Side-chain replacements in a minibinder against a DUF2267 protein

The target is a DUF2267 domain-containing protein from Hyphomicrobiales.

Target sequence: MSHMSQTSFGDLNHAAQQAQQWVKELARDLRWSEPSACRLLRCVLHTLRDWLSEAEMADLSAQLPVLVRGMYFEGWKPSAAAHGRKKRDFVLSVRNSFGYDEDVDFDVAVNAVFMLLDRHISHGEIVQVRASMKKSLRQLWPAD

Starting minibinder: QEPVEELLDAADRQISRLRALARRRRKRKDDDDDDDDDDEEIKEAMREIIETFKRIQRAFDQMLQQ

The two are predicted to dock like this:
């Protein structure tokens, strides 16, 4: 019979529960559906991944639950350095990836994702990632 | 059917390797020939991670069908 033991099933179930927790928290914070919150999370993670240096991107990825880490790496392609220098450019990049929705305030939406990250990622890692970002982008993270 | 525990362990090792490669590149600085080789190693490490997560997702989907 298959070697899919209770331990292996438990590991997958736990990974799924961690990812669901993040999506549910975000959906609750925004008062959005879970599918929409999940799509937003993907867009923000992809933008952040592409805008960090490779060292910073790798260090941050180690703090993500395994299925959220999968979202973070999904669709990655070798590319040139990040394009924007300002918080507004980051938010516009997320908006472009998510799709146009006149009812969505993307400043609020992106802030909610960074609040989510701040709650789940160790404070030491947040300090390191913020310090390595350009000064104008550090405002993406919640204030100390 | 892929053993999910080994895939999760591989993902952790691949992330650790990516972090080590990225740290080594930062230490070497820019403007010599070794930057191109380091960049390619990092890109390959990221491709490995992406493939491992695709396999994890397939294992998860297969488990849910039972």
């Amino acid at each position: 019979m298959s070697h899919m033991s209770q331990t292996s099933f438990g590991d997958l179930n736990h990974a799924a529960q961690q990812a669901q927790q993040w999506v549910k928290e975000l959906a609750r914070d925004l008062r959005w559906s879970e599918p929409s919150a999940c799509r937003l999370l993907r867009c923000v993670l992809h933008t952040l991944r592409d805008w960090l240096s490779e060292a910073e991107m790798a260090d941050l990825s180690a703090q993500l639950p395994v299925l959220v880490r999968g979202m973070y790496f999904e669709g990655w392609k070798p590319s040139a350095a990040a394009h924007g220098r300002k918080k507004r450019d980051f938010v516009l990049s997320v908006r472009n990836s998510f799709g146009y929705d006149e009812d969505v305030d993307f400043d609020v939406a992106v802030n909610a994702v960074f609040m989510l990250l701040d709650r789940h990622i160790s404070h030491g890692e947040i300090v390191q990632v913020r310090a390595s970002m350009k000064k104008s982008l550090r405002q993406l993270w919640p204030a100390d | 059917q892929e053993p999910v525990e080994e895939l999760l362990d591989a993902a952790d090792r691949q992330i650790s390797r990516l972090r080590a490669l990225a740290r080594r590149r930062r230490k070497r600085k820019d403007d010599d020939d070794d930057d191109d080789d380091d960049d390619e190693e990092i890109k390959e490490a990221m491709r490995e991670i992406i493939e491992t997560f695709k396999r994890i997702q397939r294992a998860f989907d297969q488990m849910l069908q039972q």

All structures and binding outcomes here are computed predictions, and none has been checked by experiment.

Mutant 1. I49R changes an isoleucine in the binder's second helix that rests against target F73. Predicted binding goes down compared with the starting design, which stays the best so far. The model cannot place this mutant on the target with confidence, so there are no new contacts to interpret. A reasonable guess is that the F73 ring prefers a compact hydrocarbon neighbor to a long, charged one that is costly to take out of water.

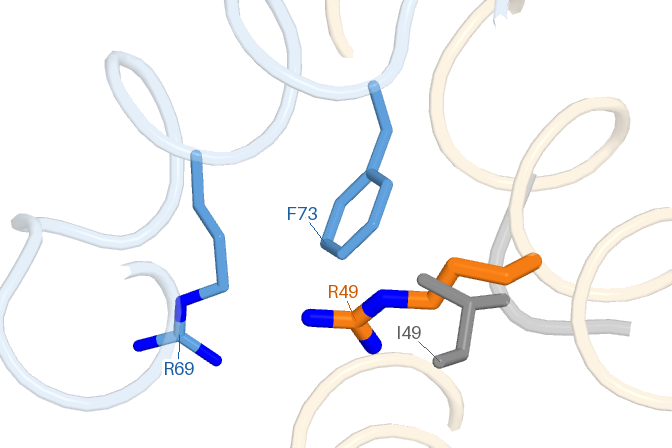
I49R near target R69 and F73, with the old side chain in gray, the new one in orange and target residues in blue. The close-ups each come from a single predicted structure, whose polar contacts are dashed; the description keeps to bonds found in a majority of the models.

Mutant 2. F53Y adds a hydroxyl to a second-helix ring that lies against target V66, R69 and G70. Relative to the best design so far, it makes a roughly equivalent binder in the prediction, and it is not kept. The tyrosine holds the same contacts, also touches target F73 and forms a hydrogen bond to target R69. The site evidently has room for the hydroxyl, but the extra bond brings no clear gain in this sequence.

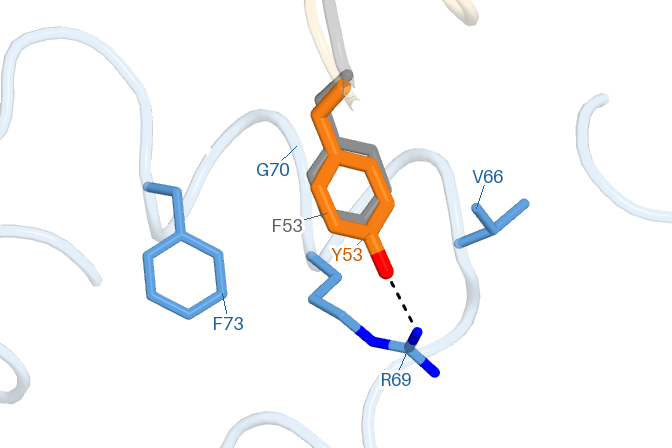
F53Y with target V66, R69, G70 and F73.

Mutant 3. M46R replaces a second-helix methionine that contacts target M57, F73 and W76. According to the structural model, it increases binding, and this becomes the best design so far. The arginine gives up M57 and F73 and lies along target W76 and P78, in a loop. Meanwhile binder L18 gains contact with W76, and binder K43 loses P78. Arginine probably suits this spot because its long stem can cover the tryptophan and proline while its charged tip stays near water or the loop backbone.

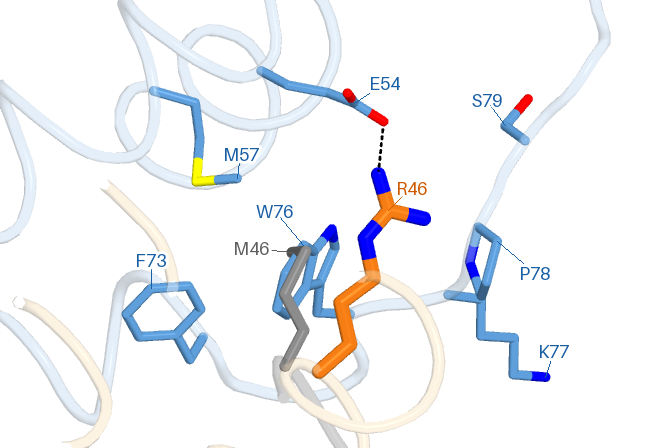
M46R with target M57, F73, W76, P78 and neighboring residues.

Mutant 4. M63F, made with R46 now in place, alters a methionine near the end of the second helix that touches target F9 and L12. Predicted binding comes out weaker than for the best design so far, so M63 stays. No reliable bound arrangement emerges. Both side chains are hydrophobic, which points to shape as the likely problem: methionine can bend around its neighbors, whereas a phenyl ring is broad and rigid.

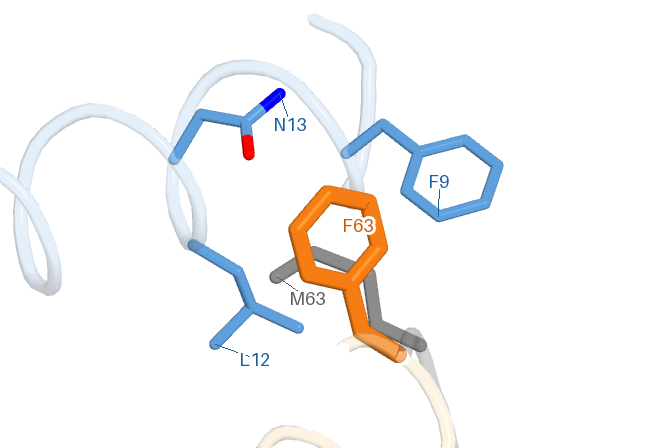
M63F laid onto the earlier design's pose, with target F9, L12 and N13.

Mutant 5. E5T removes a glutamate in the binder's first helix that sits close to another negative charge, target D11. The computed outcome is negative for binding against the best design so far, and the replacement is dropped. The threonine makes a hydrogen bond to target S8 and the like-charge pairing is gone, so the contacts do not explain the loss. One possibility lies within the binder: glutamate tends to stabilize the beginning of a helix, and beta-branched threonine is a poorer helix former.

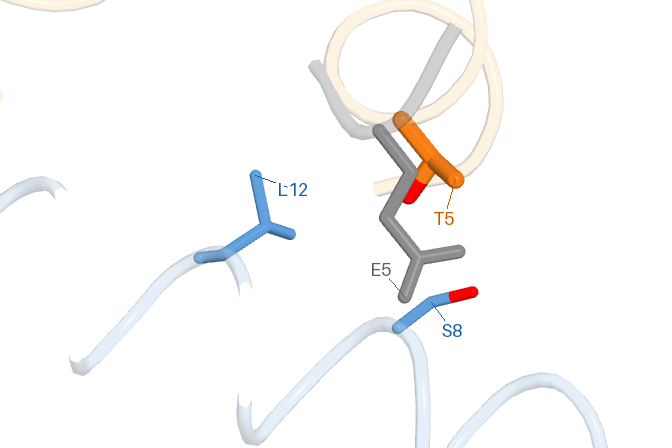
E5T with target S8 and L12, the old binder laid onto the new pose.

Mutant 6. R23Y replaces a first-helix arginine that forms a salt bridge with target D59 in the current model. Its predicted affinity trails that of the best design so far, so R23 is retained. The tyrosine finds no consistent partner on the target. The simplest reading is that a favorable charge pair has been given up and the ring supplies nothing in return.

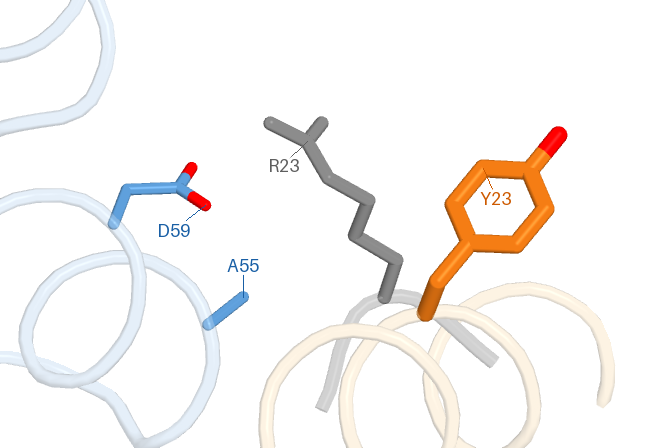
R23Y with target A55 and D59.

Mutant 7. R23M puts a flexible, uncharged side chain in place of the same arginine, the one paired with target D59. Predicted binding goes far down from the best design so far, and the arginine stays again. This time the model is unsure where the binder sits at all. Both an aromatic and a slender replacement lose ground, which suggests that the positive charge is what counts beside this acidic residue. It is unclear why methionine fares worse than tyrosine.

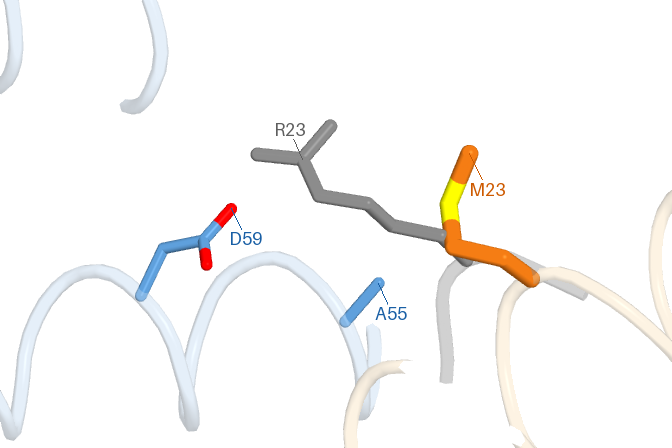
R23M with target A55 and D59.

Mutant 8. F53Y returns, now in the design carrying R46, where the phenylalanine contacts target R69, G70 and F73. Relative to the best design so far, it makes a better predicted binder and is carried forward. The tyrosine keeps those contacts and again hydrogen-bonds to target R69. That same bond gave no clear benefit in mutant 2, and the only sequence difference between the two cases is M46R. R46 may seat the helix so that the hydroxyl is more useful, although the contacts do not establish this.

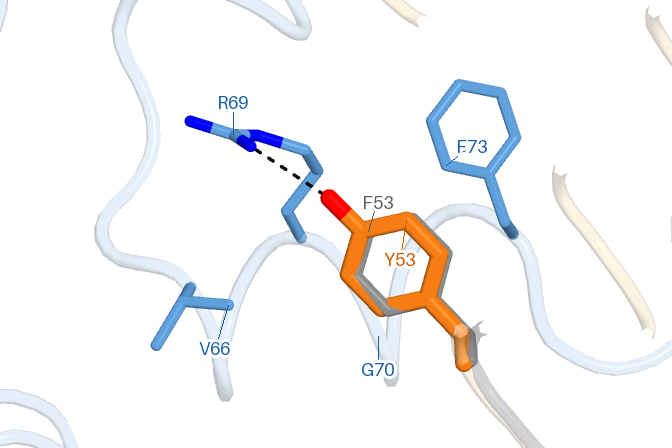
F53Y in the R46 design, with target V66, R69, G70 and F73.

Mutant 9. F60T swaps a large second-helix ring, in contact with target A16 and L67, for a small polar side chain. The structural model says it greatly increases binding, making this the best design so far. The threonine touches only L67. Elsewhere, binder M63 gains contact with target M4, and binder R26 loses a salt bridge to target E56. The ring may have been too bulky, so that trimming it lets this end of the binder settle against the target's N-terminal segment. Nothing here shows whether the hydroxyl matters or just the smaller size.

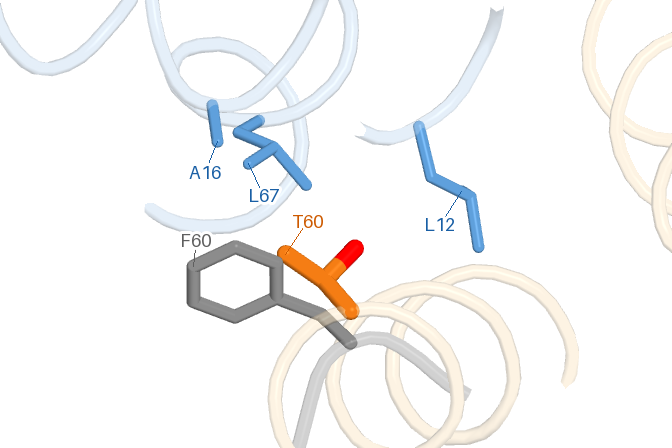
F60T with target L12, A16 and L67.

Mutant 10. V4F enlarges a valine at the beginning of the first helix that nestles against target M4, S8 and L12. Predicted binding comes out much weaker than for the best design so far, and V4 is kept. The phenylalanine still touches L12 and reaches target D11, but loses M4 and S8. Binder L8 picks up target V66, while binder E5 ends up near the like charge of D11. The ring seems too large for the valine's niche and probably shifts this end of the helix.

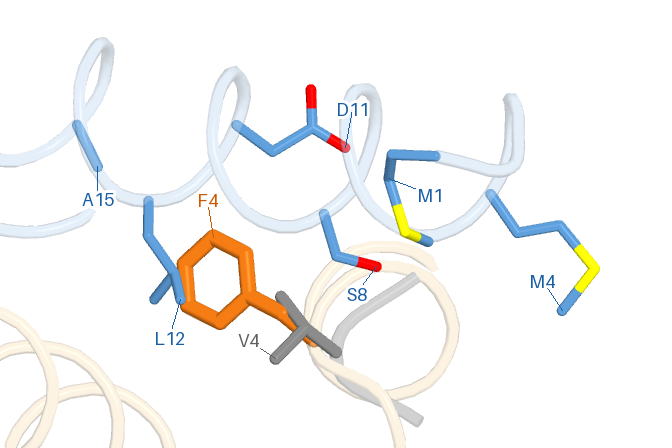
V4F with target M4, S8, D11, L12 and nearby residues.

Mutant 11. E5F replaces the first-helix glutamate, which at this stage only grazes target S8. The computed outcome is strongly negative for binding against the best design so far, so it is discarded. The model gives no trustworthy complex, and losing such a faint contact hardly accounts for that. Since threonine also did worse here, the glutamate may be valuable for supporting the helix and facing water.

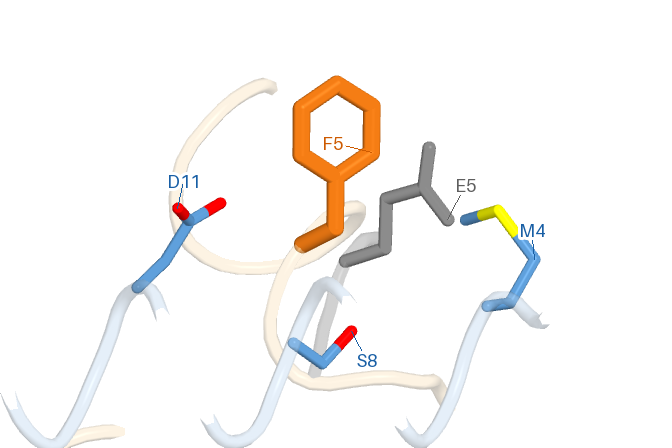
E5F with target M4, S8 and D11.

Mutant 12. K29G strips the side chain from a lysine in the loop between the binder's helices, where it has no lasting contact with the target. The predicted affinity about equals that of the best design so far, and the replacement is not adopted. The glycine makes no contact either. Away from the interface, the lost charge and added flexibility seem to matter little.

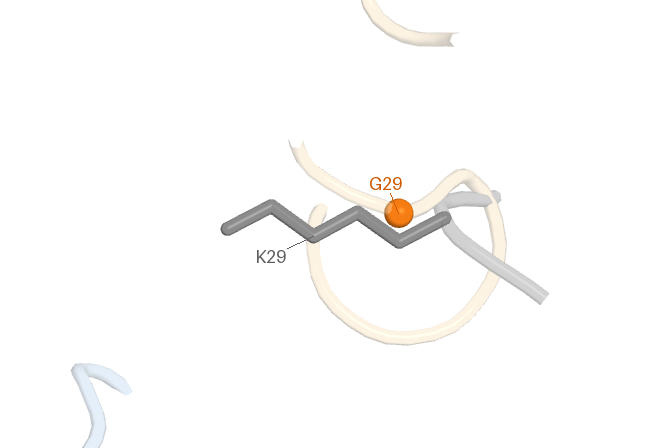
K29G, with no target residue close enough to be drawn.

Mutant 13. E2V changes a glutamate in the binder's N-terminal tail that has no regular partner on the target. Predicted binding stays flat against the best design so far, which keeps E2. The valine also stays clear of the target, presumably leaving its hydrophobic surface with nothing to cover.

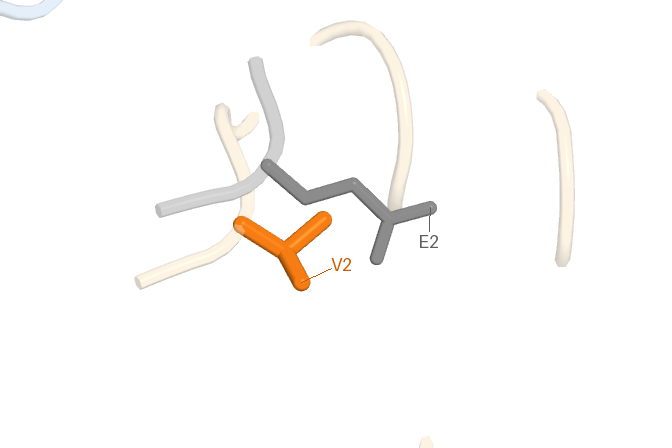
E2V, with no target residue near enough to show.

Mutant 14. I42F enlarges a second-helix isoleucine that only brushes target E54. Relative to the best design so far, it makes a better predicted binder and takes over as the best. The phenylalanine lies against both E54 and target W76, while binder R25 loses its packing contact with E54. The ring probably spans a gap that isoleucine could not fill, giving the tryptophan an aromatic neighbor. Unlike at positions 4 and 63, there appears to be space for it.

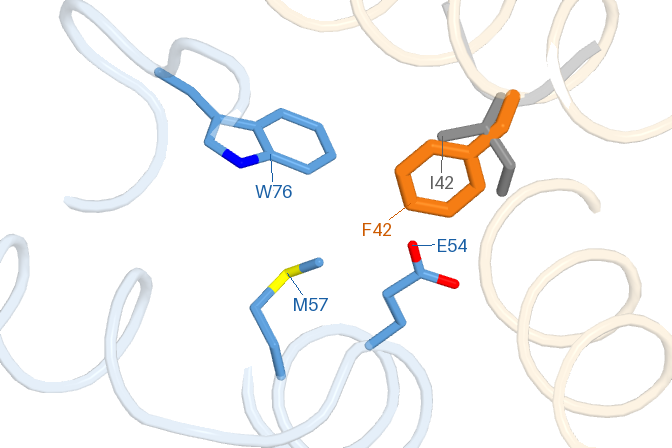
I42F with target E54, M57 and W76.

Mutant 15. K29G is tried in the design carrying F42, where the loop lysine still sits apart from the target. According to the structural model, it leaves binding essentially unaffected, and K29 remains. The glycine again touches nothing on the target. A salt bridge appears between binder D12 and target R69, well away from the replacement, but brings no net predicted gain.

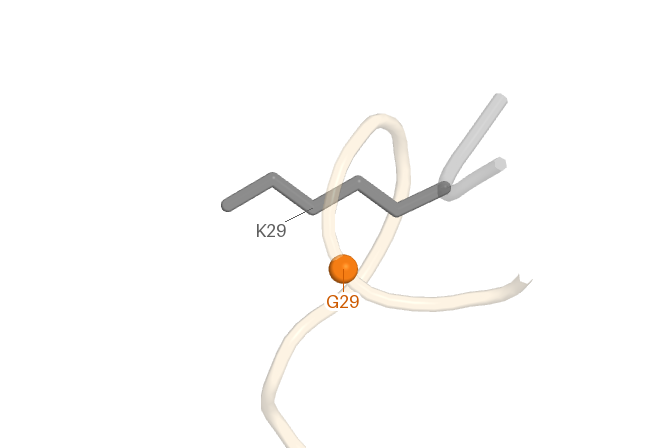
K29G with the old binder laid onto the new pose and no target residue close enough to be drawn.

Mutant 16. R19F replaces a first-helix arginine that lies across target A58, D59 and A62 and forms a salt bridge with D59. Predicted binding comes out far weaker than for the best design so far, so R19 stays. The model cannot settle on a convincing placement for the mutant. Arginine likely does two jobs here, covering the small alanines with its stem and pairing with the aspartate at its tip, and phenylalanine cannot supply that charge.

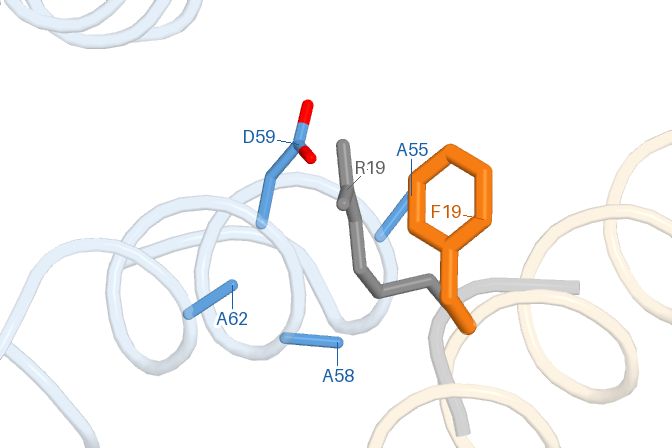
R19F with target A55, A58, D59 and A62.

The best design overall is mutant 14, which carries I42F+M46R+F53Y+F60T. It is predicted to bind far better than the start, with a confidently modelled interface.

Final sequence: QEPVEELLDAADRQISRLRALARRRRKRKDDDDDDDDDDEEFKEARREIIETYKRIQRATDQMLQQ

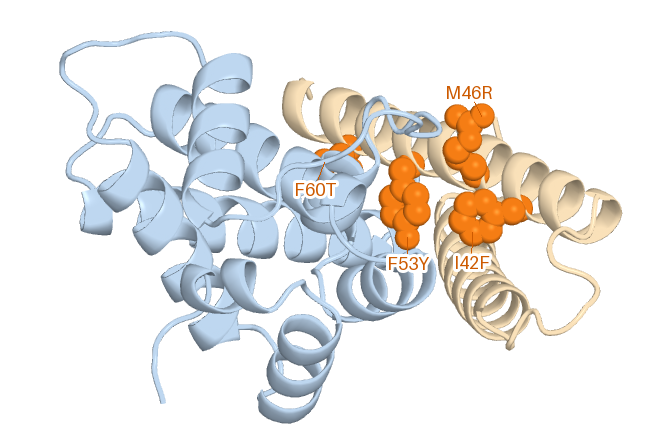
The whole final complex, with the target in pale blue, the binder in pale orange and the side chains that differ from the start as orange spheres.

What the predictions favor on this target is a hydrophobic center with well-placed arginines around it. Binder I15, L18 and I49 cover target F73, and arginine at 49 is disfavored. Around target W76, they favor an aromatic ring at binder 42 and arginine at 46, which in the final model also hydrogen-bonds to the W76 backbone. With R46 present, tyrosine is preferred at 53, where it can hydrogen-bond to target R69.

Facing the acidic stretch from target E54 to D59, the predictions favor positive charge. Binder R19 pairs with D59 and R25 with E54. R23 is also worth keeping, although its salt bridge does not appear in the final model.

Toward the target's N-terminal segment and L67, they favor small or flexible side chains: valine at binder 4, threonine at 60 and methionine at 63. Phenylalanine is best avoided at all three, and binder E5 is better left in place than changed to threonine or phenylalanine. The replacements tried at 2 and 29, away from the interface, make little predicted difference.